Mutating an antibody Fv against a Streptomyces carrier domain-containing protein

The target is a carrier domain-containing protein from Streptomyces. Its site is a group of helices and adjoining loops, where exposed hydrophobic side chains lie among polar and charged ones.

Target sequence: MSDQLTPGHALLLEFVDLPELLDGIGRDDDLTTAGLNSGDLIRLALAIEEQTGNPLDDDELTALHTVAGIDQVLTARSADVSEAA

Starting Fv: VH: EVQLVESGGGLVQPGGSLRLSCAASGFTSSNYSMNWVRQAPGKGLEWVGEIDGLFPGGTTHYAESVKGRFTISRDDSKNSLYLQMNSLKTEDTAVYYCARRDIGFSSSRHYHFGLDPWGQGTTVTVSS VL: DIVMTQTPLSLSVTPGQPASISCKSSQSLEFYKRYQFLNWVLQKPGQSPQRLIYEASNRDSGVPDRFSGSGSGTDFTLKISRVEAEDVGVYYCMQSLKLVTFGQGTKLEIK

The predicted pose of the binder on its target:
């Protein structure tokens, strides 16, 4: 019940240096003030680019500072339909 | 001509304070993780700390040996990085380098390409 | 922290002979099955450090092709096929997967 992992939270758990920093983290909590380092953030950005096929833009990079922001980026990219197809 | 130039090194007594500067040119330093690395005489390279540039506002991280004594800050209007060193010890004697964490984006790829460039270094001597 | 272990810590090499430096990490430096967050840095006598190899095997601009990097995961090697006098200095491996850490350095000397 209390263990709700969104796609963004699950992705963070794969790469974060100290996964216990994510214990009890809220969706809107600032990940950088929670103790994540630049290596964690670089790995997160690379993981999203690899899963979705396109480089992140500046607005997307800015959104990655919260779990909610990560989920929003992942959702927007998965909802990006192949209208060109 | 991406370049980093350190300054502010000198002789200081144990317990004293010193502030180092690193001036960046040829790139916007606030867009990068900027790092301090030191080298004690005759020793290897030791990472000191970073200030993150991936997000606005930049958070800092430090090696355990300097935590609580050293503070990294940045002045974006001067494209400059600073290392405030307090409660200095003789083991802090070293050449201090600033270095940029080189990040390539992936449509030419966002890779981490190590530390590049490095500055020329500035020497700090902590001695009575 | 990721511990980086270099061997040997010192090399004395006759000019024209090959040299090989090993770097082992306490954790895998491979990310997403393709990125190796391992770099090699050279510090020539009296100079600041400079990047030599990035992502385990890519030579930086201006690095002669007698330098080659290889390896993945936890086990990496820097090779110099024919050592020249200008190659003297201290070689460091460093990881950039997490907070940066360096190996102890390998001092390369001529003869």
């Amino acid at each position: 019940m209390s263990d709700q992992l969104t796609p963004g939270h699950a992705l963070l758990l794969e790469f974060v240096d100290l996964p216990e920093l994510l214990d009890g983290i809220g969706r809107d909590d600032d990940l950088t003030t929670a103790g994540l380092n630049s290596g964690d953030l670089i790995r997160l950005a690379l993981a999203i680019e690899e899963q979705t096929g396109n480089p992140l833009d500046d607005d997307e990079l800015t959104a990655l500072h919260t779990v909610a922001g990560i989920d929003q980026v992942l959702t927007a990219r998965s909802a990006d339909v192949s209208e060109a197809a | 001509e991406v370049q980093l130039v350190e300054s502010g090194g000198g002789l200081v007594q144990p317990g004293g304070s010193l502030r180092l500067s690193c001036a960046a040119s040829g790139f916007t330093s606030s867009n990068y993780s900027m790092n301090w690395v030191r080298q004690a005489p005759g020793k290897g390279l030791e990472w000191v700390g970073e200030i993150d540039g991936l997000f606005p506002g930049g958070t800092t991280h430090y090696a355990e040996s300097v935590k609580g004594r050293f503070t990294i800050s940045r002045d974006d209007s001067k494209n400059s990085l600073y290392l405030q060193m307090n409660s200095l010890k003789t083991e802090d004697t070293a050449v201090y380098y600033c270095a940029r964490r080189d990040i390539g984006f992936s449509s030419s790829r966002h890779y981490h390409f190590g530390l590049d460039p490095w500055g020329q270094g500035t020497t700090v001597t902590v001695s009575s | 922290d990721i511990v980086m272990t270099q061997t040997p810590l010192s090399l004395s090499v006759t000019p024209g002979q090959p040299a090989s430096i090993s770097c082992k990490s306490s954790q895998s430096l491979e990310f997403y099955k393709r990125y190796q967050f391992l770099n090699w840095v050279l510090q020539k006598p009296g100079q600041s450090p400079q990047r030599l190899i990035y992502e385990a095997s890519n030579r930086d601009s201006g690095v002669p092709d007698r330098f080659s990097g290889s390896g993945s995961g936890t086990d990496f090697t820097l090779k110099i096929s024919r050592v020249e006098a200008e190659d003297v200095g201290v070689y460091y491996c460093m990881q950039s997967l997490k907070l940066v850490t360096f190996g102890q350095g390998t001092k390369l000397e001529i003869k």

All structures and binding outcomes here are computed predictions, not measurements. Numbering is sequential along each chain. Binder residues carry VH or VL, and unprefixed residues belong to the target. Each trial mutates the baseline, the best design so far.

1. VL K98S, in CDR-L3, is predicted to boost binding. Lysine forms a salt bridge with target D17, whereas serine hydrogen-bonds to it. A short polar side chain may hold this loop residue at less cost in flexibility. The mutation enters the baseline.

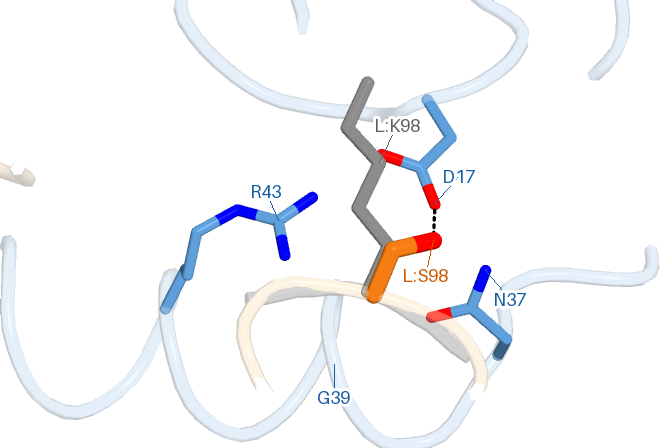
VL K98S beside target D17 and N37, with the old side chain gray, the new one orange and target residues blue. Each close-up shows one of several predicted models, with close polar atoms joined by dashes; the discussion ignores those that don't recur across predictions.

2. VH P56H, in CDR-H2, leaves predicted affinity about the same and is not kept. Proline only grazes target D30 and T32, and histidine only grazes T62. A salt bridge appears between VH R109 and target E49, without evident net benefit.

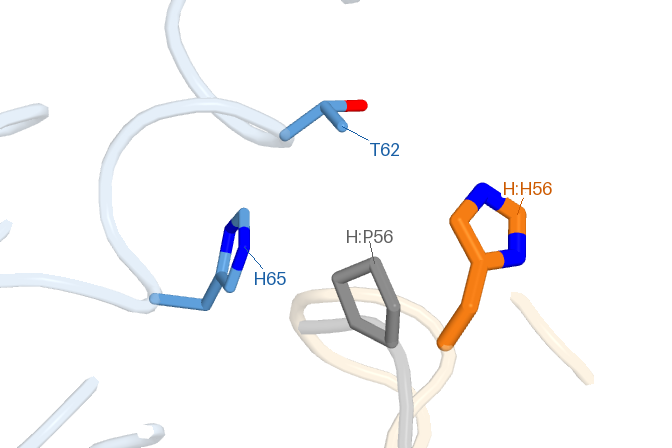
VH P56H near target T62 and H65.

3. VH E50T + VH R101V has a strongly negative predicted effect. In the baseline, VH E50 of CDR-H2 hydrogen-bonds to both the backbone and side chain of target S38, while VH R101 of CDR-H3 rests against S38 and I42. The variant cannot be placed reliably, so lost support around S38 is only a plausible cause.

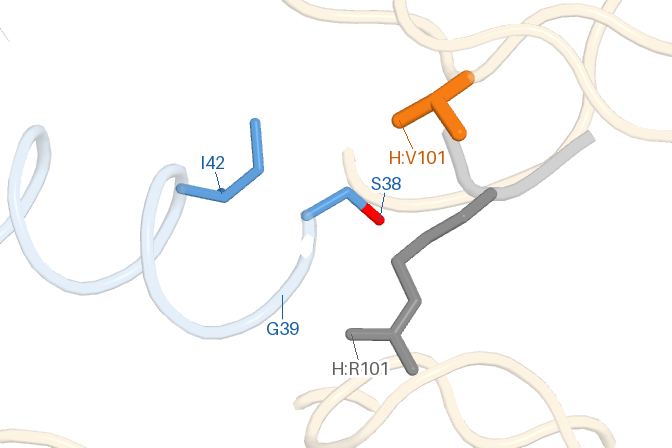
VH R101V near target S38, G39 and I42.

4. With VH R109S + VH Y111L, both in CDR-H3, the modelled interaction is essentially unchanged, and the baseline stays. Serine gives up arginine's hydrogen bond to the target G53 backbone. Leucine loses tyrosine's hydrogen bond to E49 and hardly reaches L46. These contacts seem dispensable here.

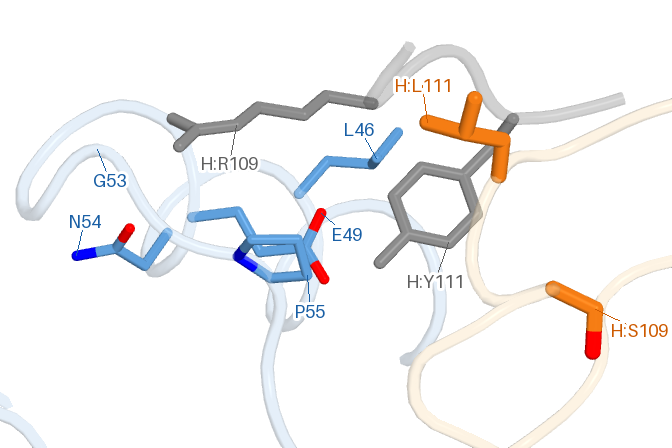
VH R109S + VH Y111L near target L46, E49 and G53.

5. VH G57R + VL Y35I is predicted to diminish binding. VH position 57 has no stable target contact before or after. In CDR-L1, isoleucine still meets L46 but lacks the hydroxyl that bonds to target E50, making it the likelier cause. The hydrogen bond from VH S33 to S38 also disappears.

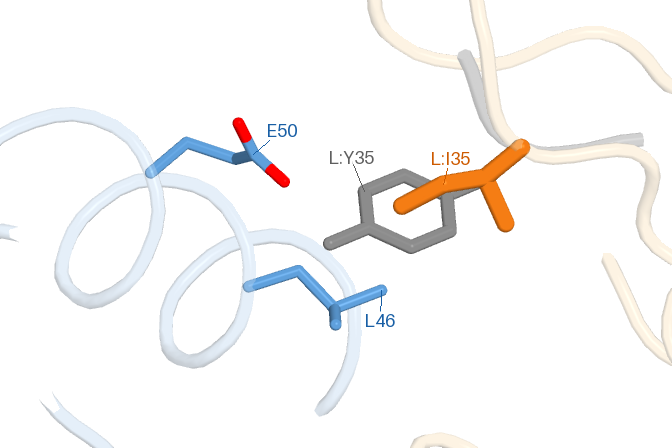
VL Y35I beside target L46 and E50.

6. For VL S98A, predicted affinity is lower. Removing the hydroxyl removes the hydrogen bond to target D17, and alanine merely brushes D17 and R43. Together with trial 1, this suggests that the position needs polarity as well as small size.

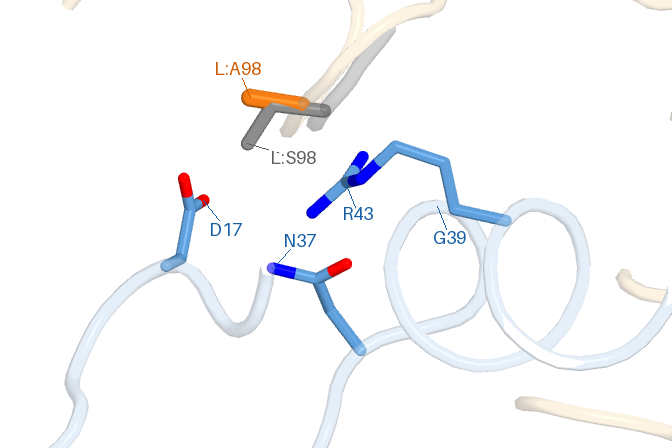
VL S98A beside target D17 and R43.

7. VL Y32F, in CDR-L1, has a neutral predicted effect and is not retained. The ring still lies against target A47 and E50, trading a hydrogen bond to Q51 for contact with F15. Either the hydroxyl contributes little or the new packing offsets its loss.

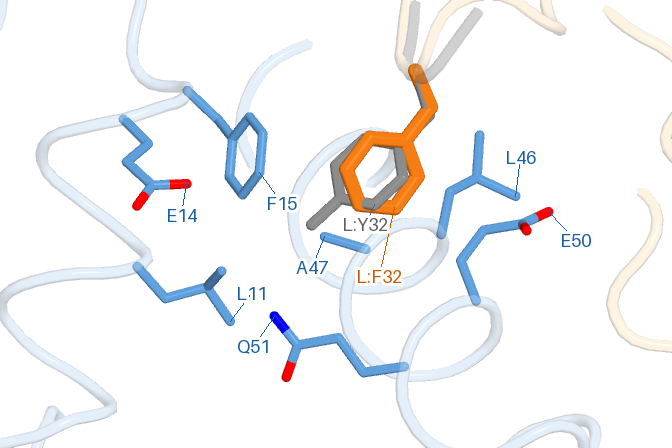
VL Y32F among target F15, A47, E50 and Q51.

8. With VH P56N + VL F31H, the modelled interaction gets weaker. Asparagine gains packing against target T32. Histidine, in CDR-L1, keeps phenylalanine's contacts with F15, R43 and L46 and bonds to the R43 backbone, but loses A47. A polar ring may suit this largely hydrophobic patch poorly, though neither mutation is tested alone.

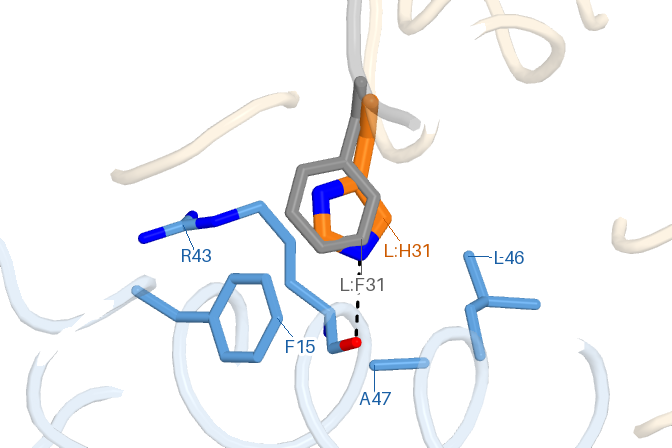
VL F31H among target F15, R43, L46 and A47.

9. VH D52H + VH R101S lowers predicted affinity. In CDR-H2, histidine settles against target T32 and S38, where aspartate only skims the surface. Serine, however, loses arginine's packing against S38 and I42, which probably outweighs any gain.

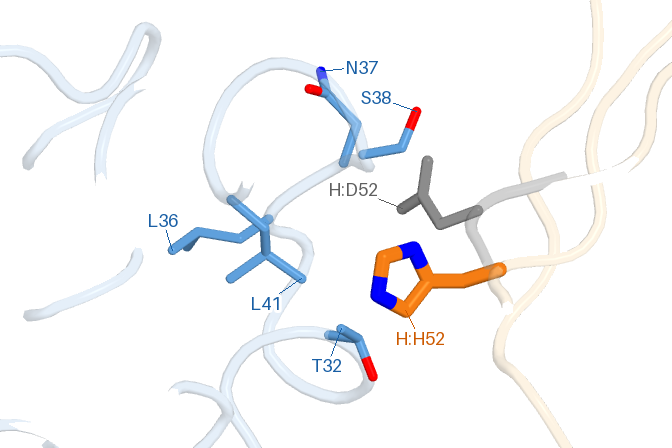
VH D52H near target T32, S38 and L41.

10. The predicted effect of VH R101F + VH F113I is negative. The new phenylalanine keeps target I42 but loses S38, while isoleucine gives up most of an aromatic contact with I42 and L46. Hydrogen bonds from VH S33 to S38, VH E50 to its backbone and VH H61 to the G35 backbone also vanish, suggesting a disturbed fit around that loop.

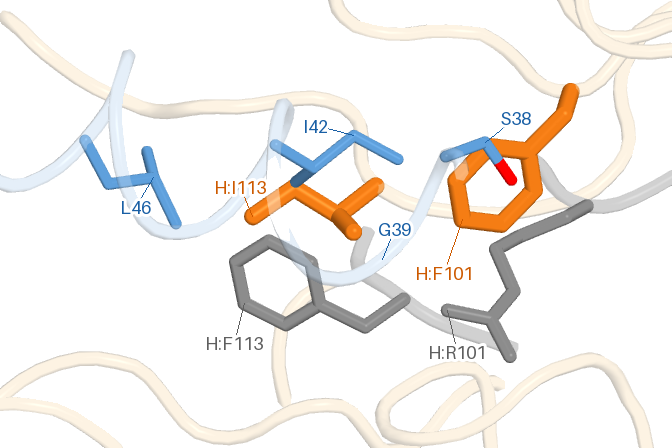
VH R101F + VH F113I near target S38, I42 and L46.

11. VH S33K + VH Y111L is predicted to diminish binding greatly. The original residues hydrogen-bond to target S38 and E49, respectively, and the variant yields no trustworthy complex. Since VH Y111L is tolerated in trial 4, suspicion falls on the CDR-H1 lysine, which may be too long for the space beside S38.

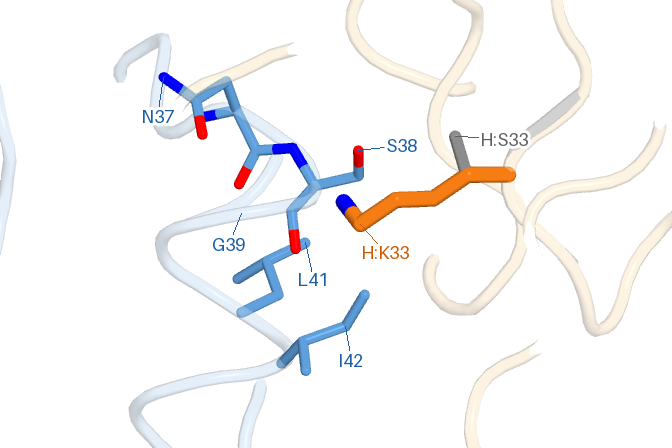
VH S33K laid onto the earlier design's pose, near target N37, S38 and I42.

12. With VH E50Q + VL L99Y, predicted affinity is far lower. The baseline glutamate accepts hydrogen bonds from target S38, and the leucine lies against neighbouring N37. A neutral amide may replace the carboxylate poorly, or tyrosine may crowd the loop. The variant's placement is too uncertain to decide.

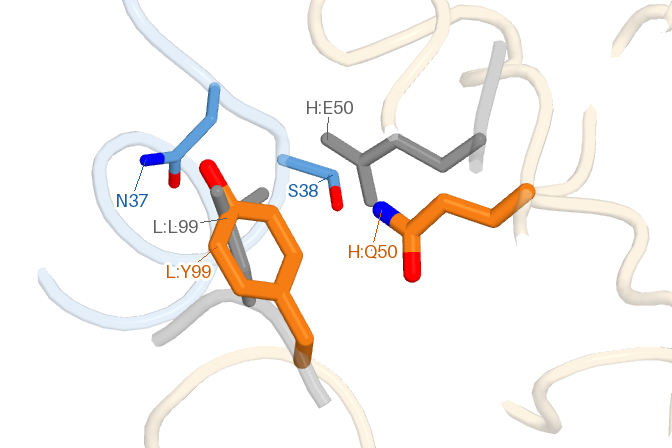
VH E50Q + VL L99Y beside target N37 and S38.

13. VH R101V + VH R109T makes the modelled interaction weaker. Valine loses target S38 and scarcely reaches I42, and VH I103 also leaves I42. Threonine drops the G53 contact, but a similar loss is tolerated in trial 4, so the shorter side chain at VH 101 is the likelier cause.

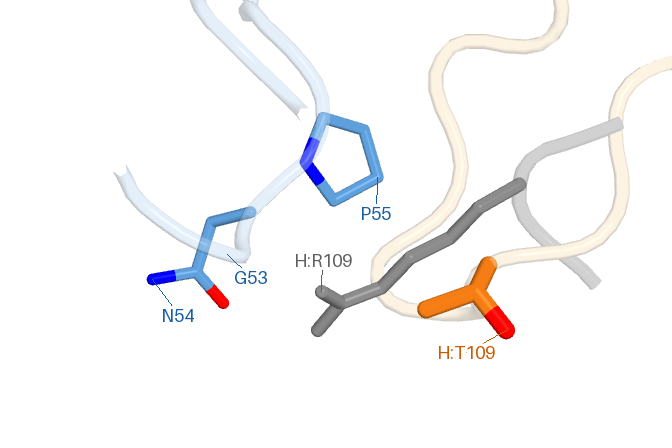
VH R109T near target G53, N54 and P55.

14. VH D52F + VL L97Y has a positive predicted effect. Phenylalanine spreads across target T32, N37, S38 and L41, apparently filling space that aspartate leaves open. Nearby, VH L54 shifts from L41 to T62 and H65, and VH F55 from T32 and L41 to D30. In CDR-L3, tyrosine preserves leucine's packing and backbone hydrogen bond with R43. The contributions cannot be separated, and both mutations join the baseline.

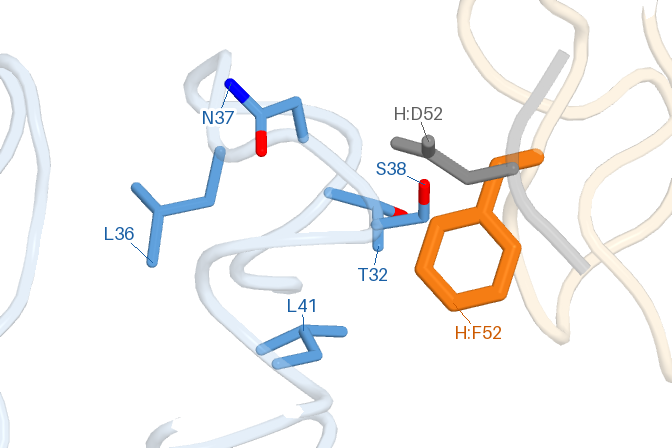
VH D52F among target T32, N37, S38 and L41.

15. For VH Y111F + VL F31V, predicted affinity is lower. The new phenylalanine loses the hydrogen bond to target E49 but adds contact with A45 and L61. Valine keeps only R43, leaving F15, L46 and A47. As in trial 8, that patch seems to prefer a large hydrophobic ring.

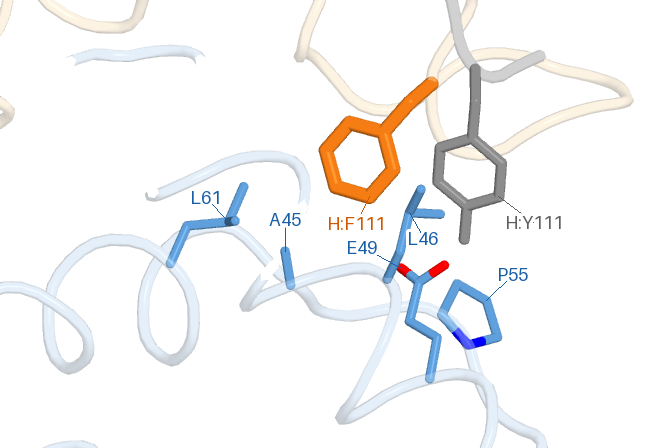
VH Y111F among target A45, L46, E49 and L61.

16. With VH F113R + VL Y32R, the modelled interaction gets stronger. The VL arginine replaces a hydrogen bond to Q51 with salt bridges to target E14 and E50, while the VH arginine gives up packing against I42 and L46. Elsewhere, the VH S106 backbone gains a hydrogen bond to D58, and VH S33 and VL Y35 lose theirs. Charge pairing plausibly explains the gain, although neither mutation is isolated. Both are carried forward.

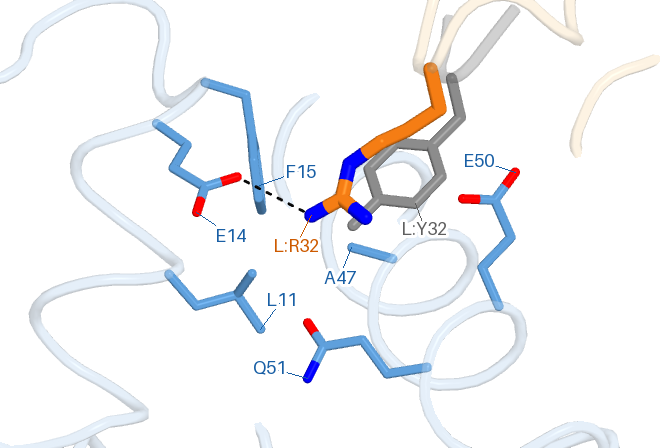
VL Y32R near target E14, A47, E50 and Q51.

17. VH F105L + VH Y111G, both in CDR-H3, is predicted to diminish binding. Leucine contacts target I42 and A45 in place of D58 and L61. Glycine loses tyrosine's packing against I42 and L46 and its bond to E49. Less coverage of the helix and a more flexible loop could both contribute.

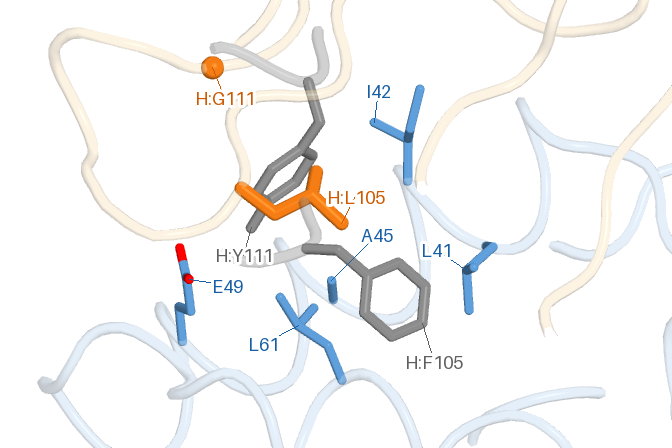
VH F105L + VH Y111G, with the old binder laid onto the new pose, near target I42, A45, E49 and L61.

18. The predicted effect of VL Y97D is negative. Aspartate keeps the backbone hydrogen bond to target R43 and exchanges packing for a salt bridge, while VL R32 loses packing against target E50. The charge pair apparently fails to repay the lost packing and the cost of stripping water from a carboxylate.

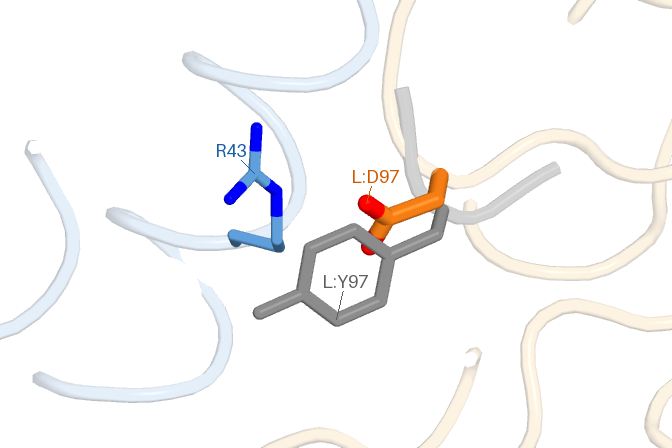
VL Y97D beside target R43.

The best design comes from trial 16 and carries VH D52F + VH F113R + VL Y32R + VL L97Y + VL K98S. Its predicted affinity is far higher than the starting Fv's, and its interface is modelled with confidence.

Final Fv: VH: EVQLVESGGGLVQPGGSLRLSCAASGFTSSNYSMNWVRQAPGKGLEWVGEIFGLFPGGTTHYAESVKGRFTISRDDSKNSLYLQMNSLKTEDTAVYYCARRDIGFSSSRHYHRGLDPWGQGTTVTVSS VL: DIVMTQTPLSLSVTPGQPASISCKSSQSLEFRKRYQFLNWVLQKPGQSPQRLIYEASNRDSGVPDRFSGSGSGTDFTLKISRVEAEDVGVYYCMQSYSLVTFGQGTKLEIK

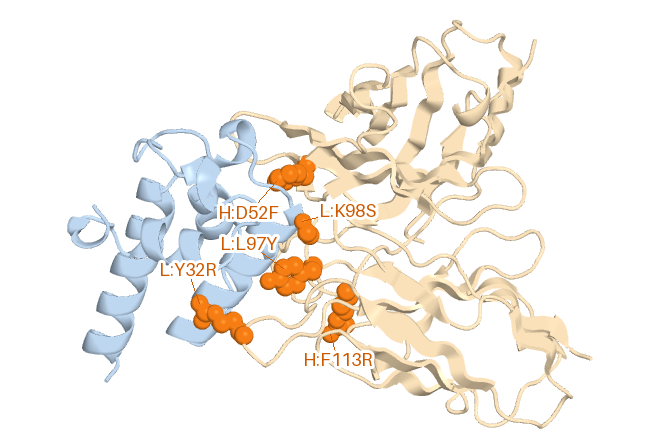
The final complex, with the target pale blue, the binder pale orange and side chains that differ from the start as orange spheres.

Around target N37 and S38, the predictions favor a carboxylate at VH 50, a small residue at VH 33, an aromatic ring at VH 52 and leucine at VL 99, with arginine at VH 101 reaching across to I42. On the hydrophobic surface of F15, I42, L46 and L61, they favor phenylalanine at VL 31 and bulky CDR-H3 side chains. These preferences rest on paired mutations, so each is tentative.

At the charged edges, the predictions favor arginine at VL 32 between target E14 and E50, a small hydrogen-bond donor at VL 98 for D17, and a large uncharged side chain at VL 97 against R43. They argue against crowding S38, shortening VH R101, or giving up packing merely to gain a salt bridge.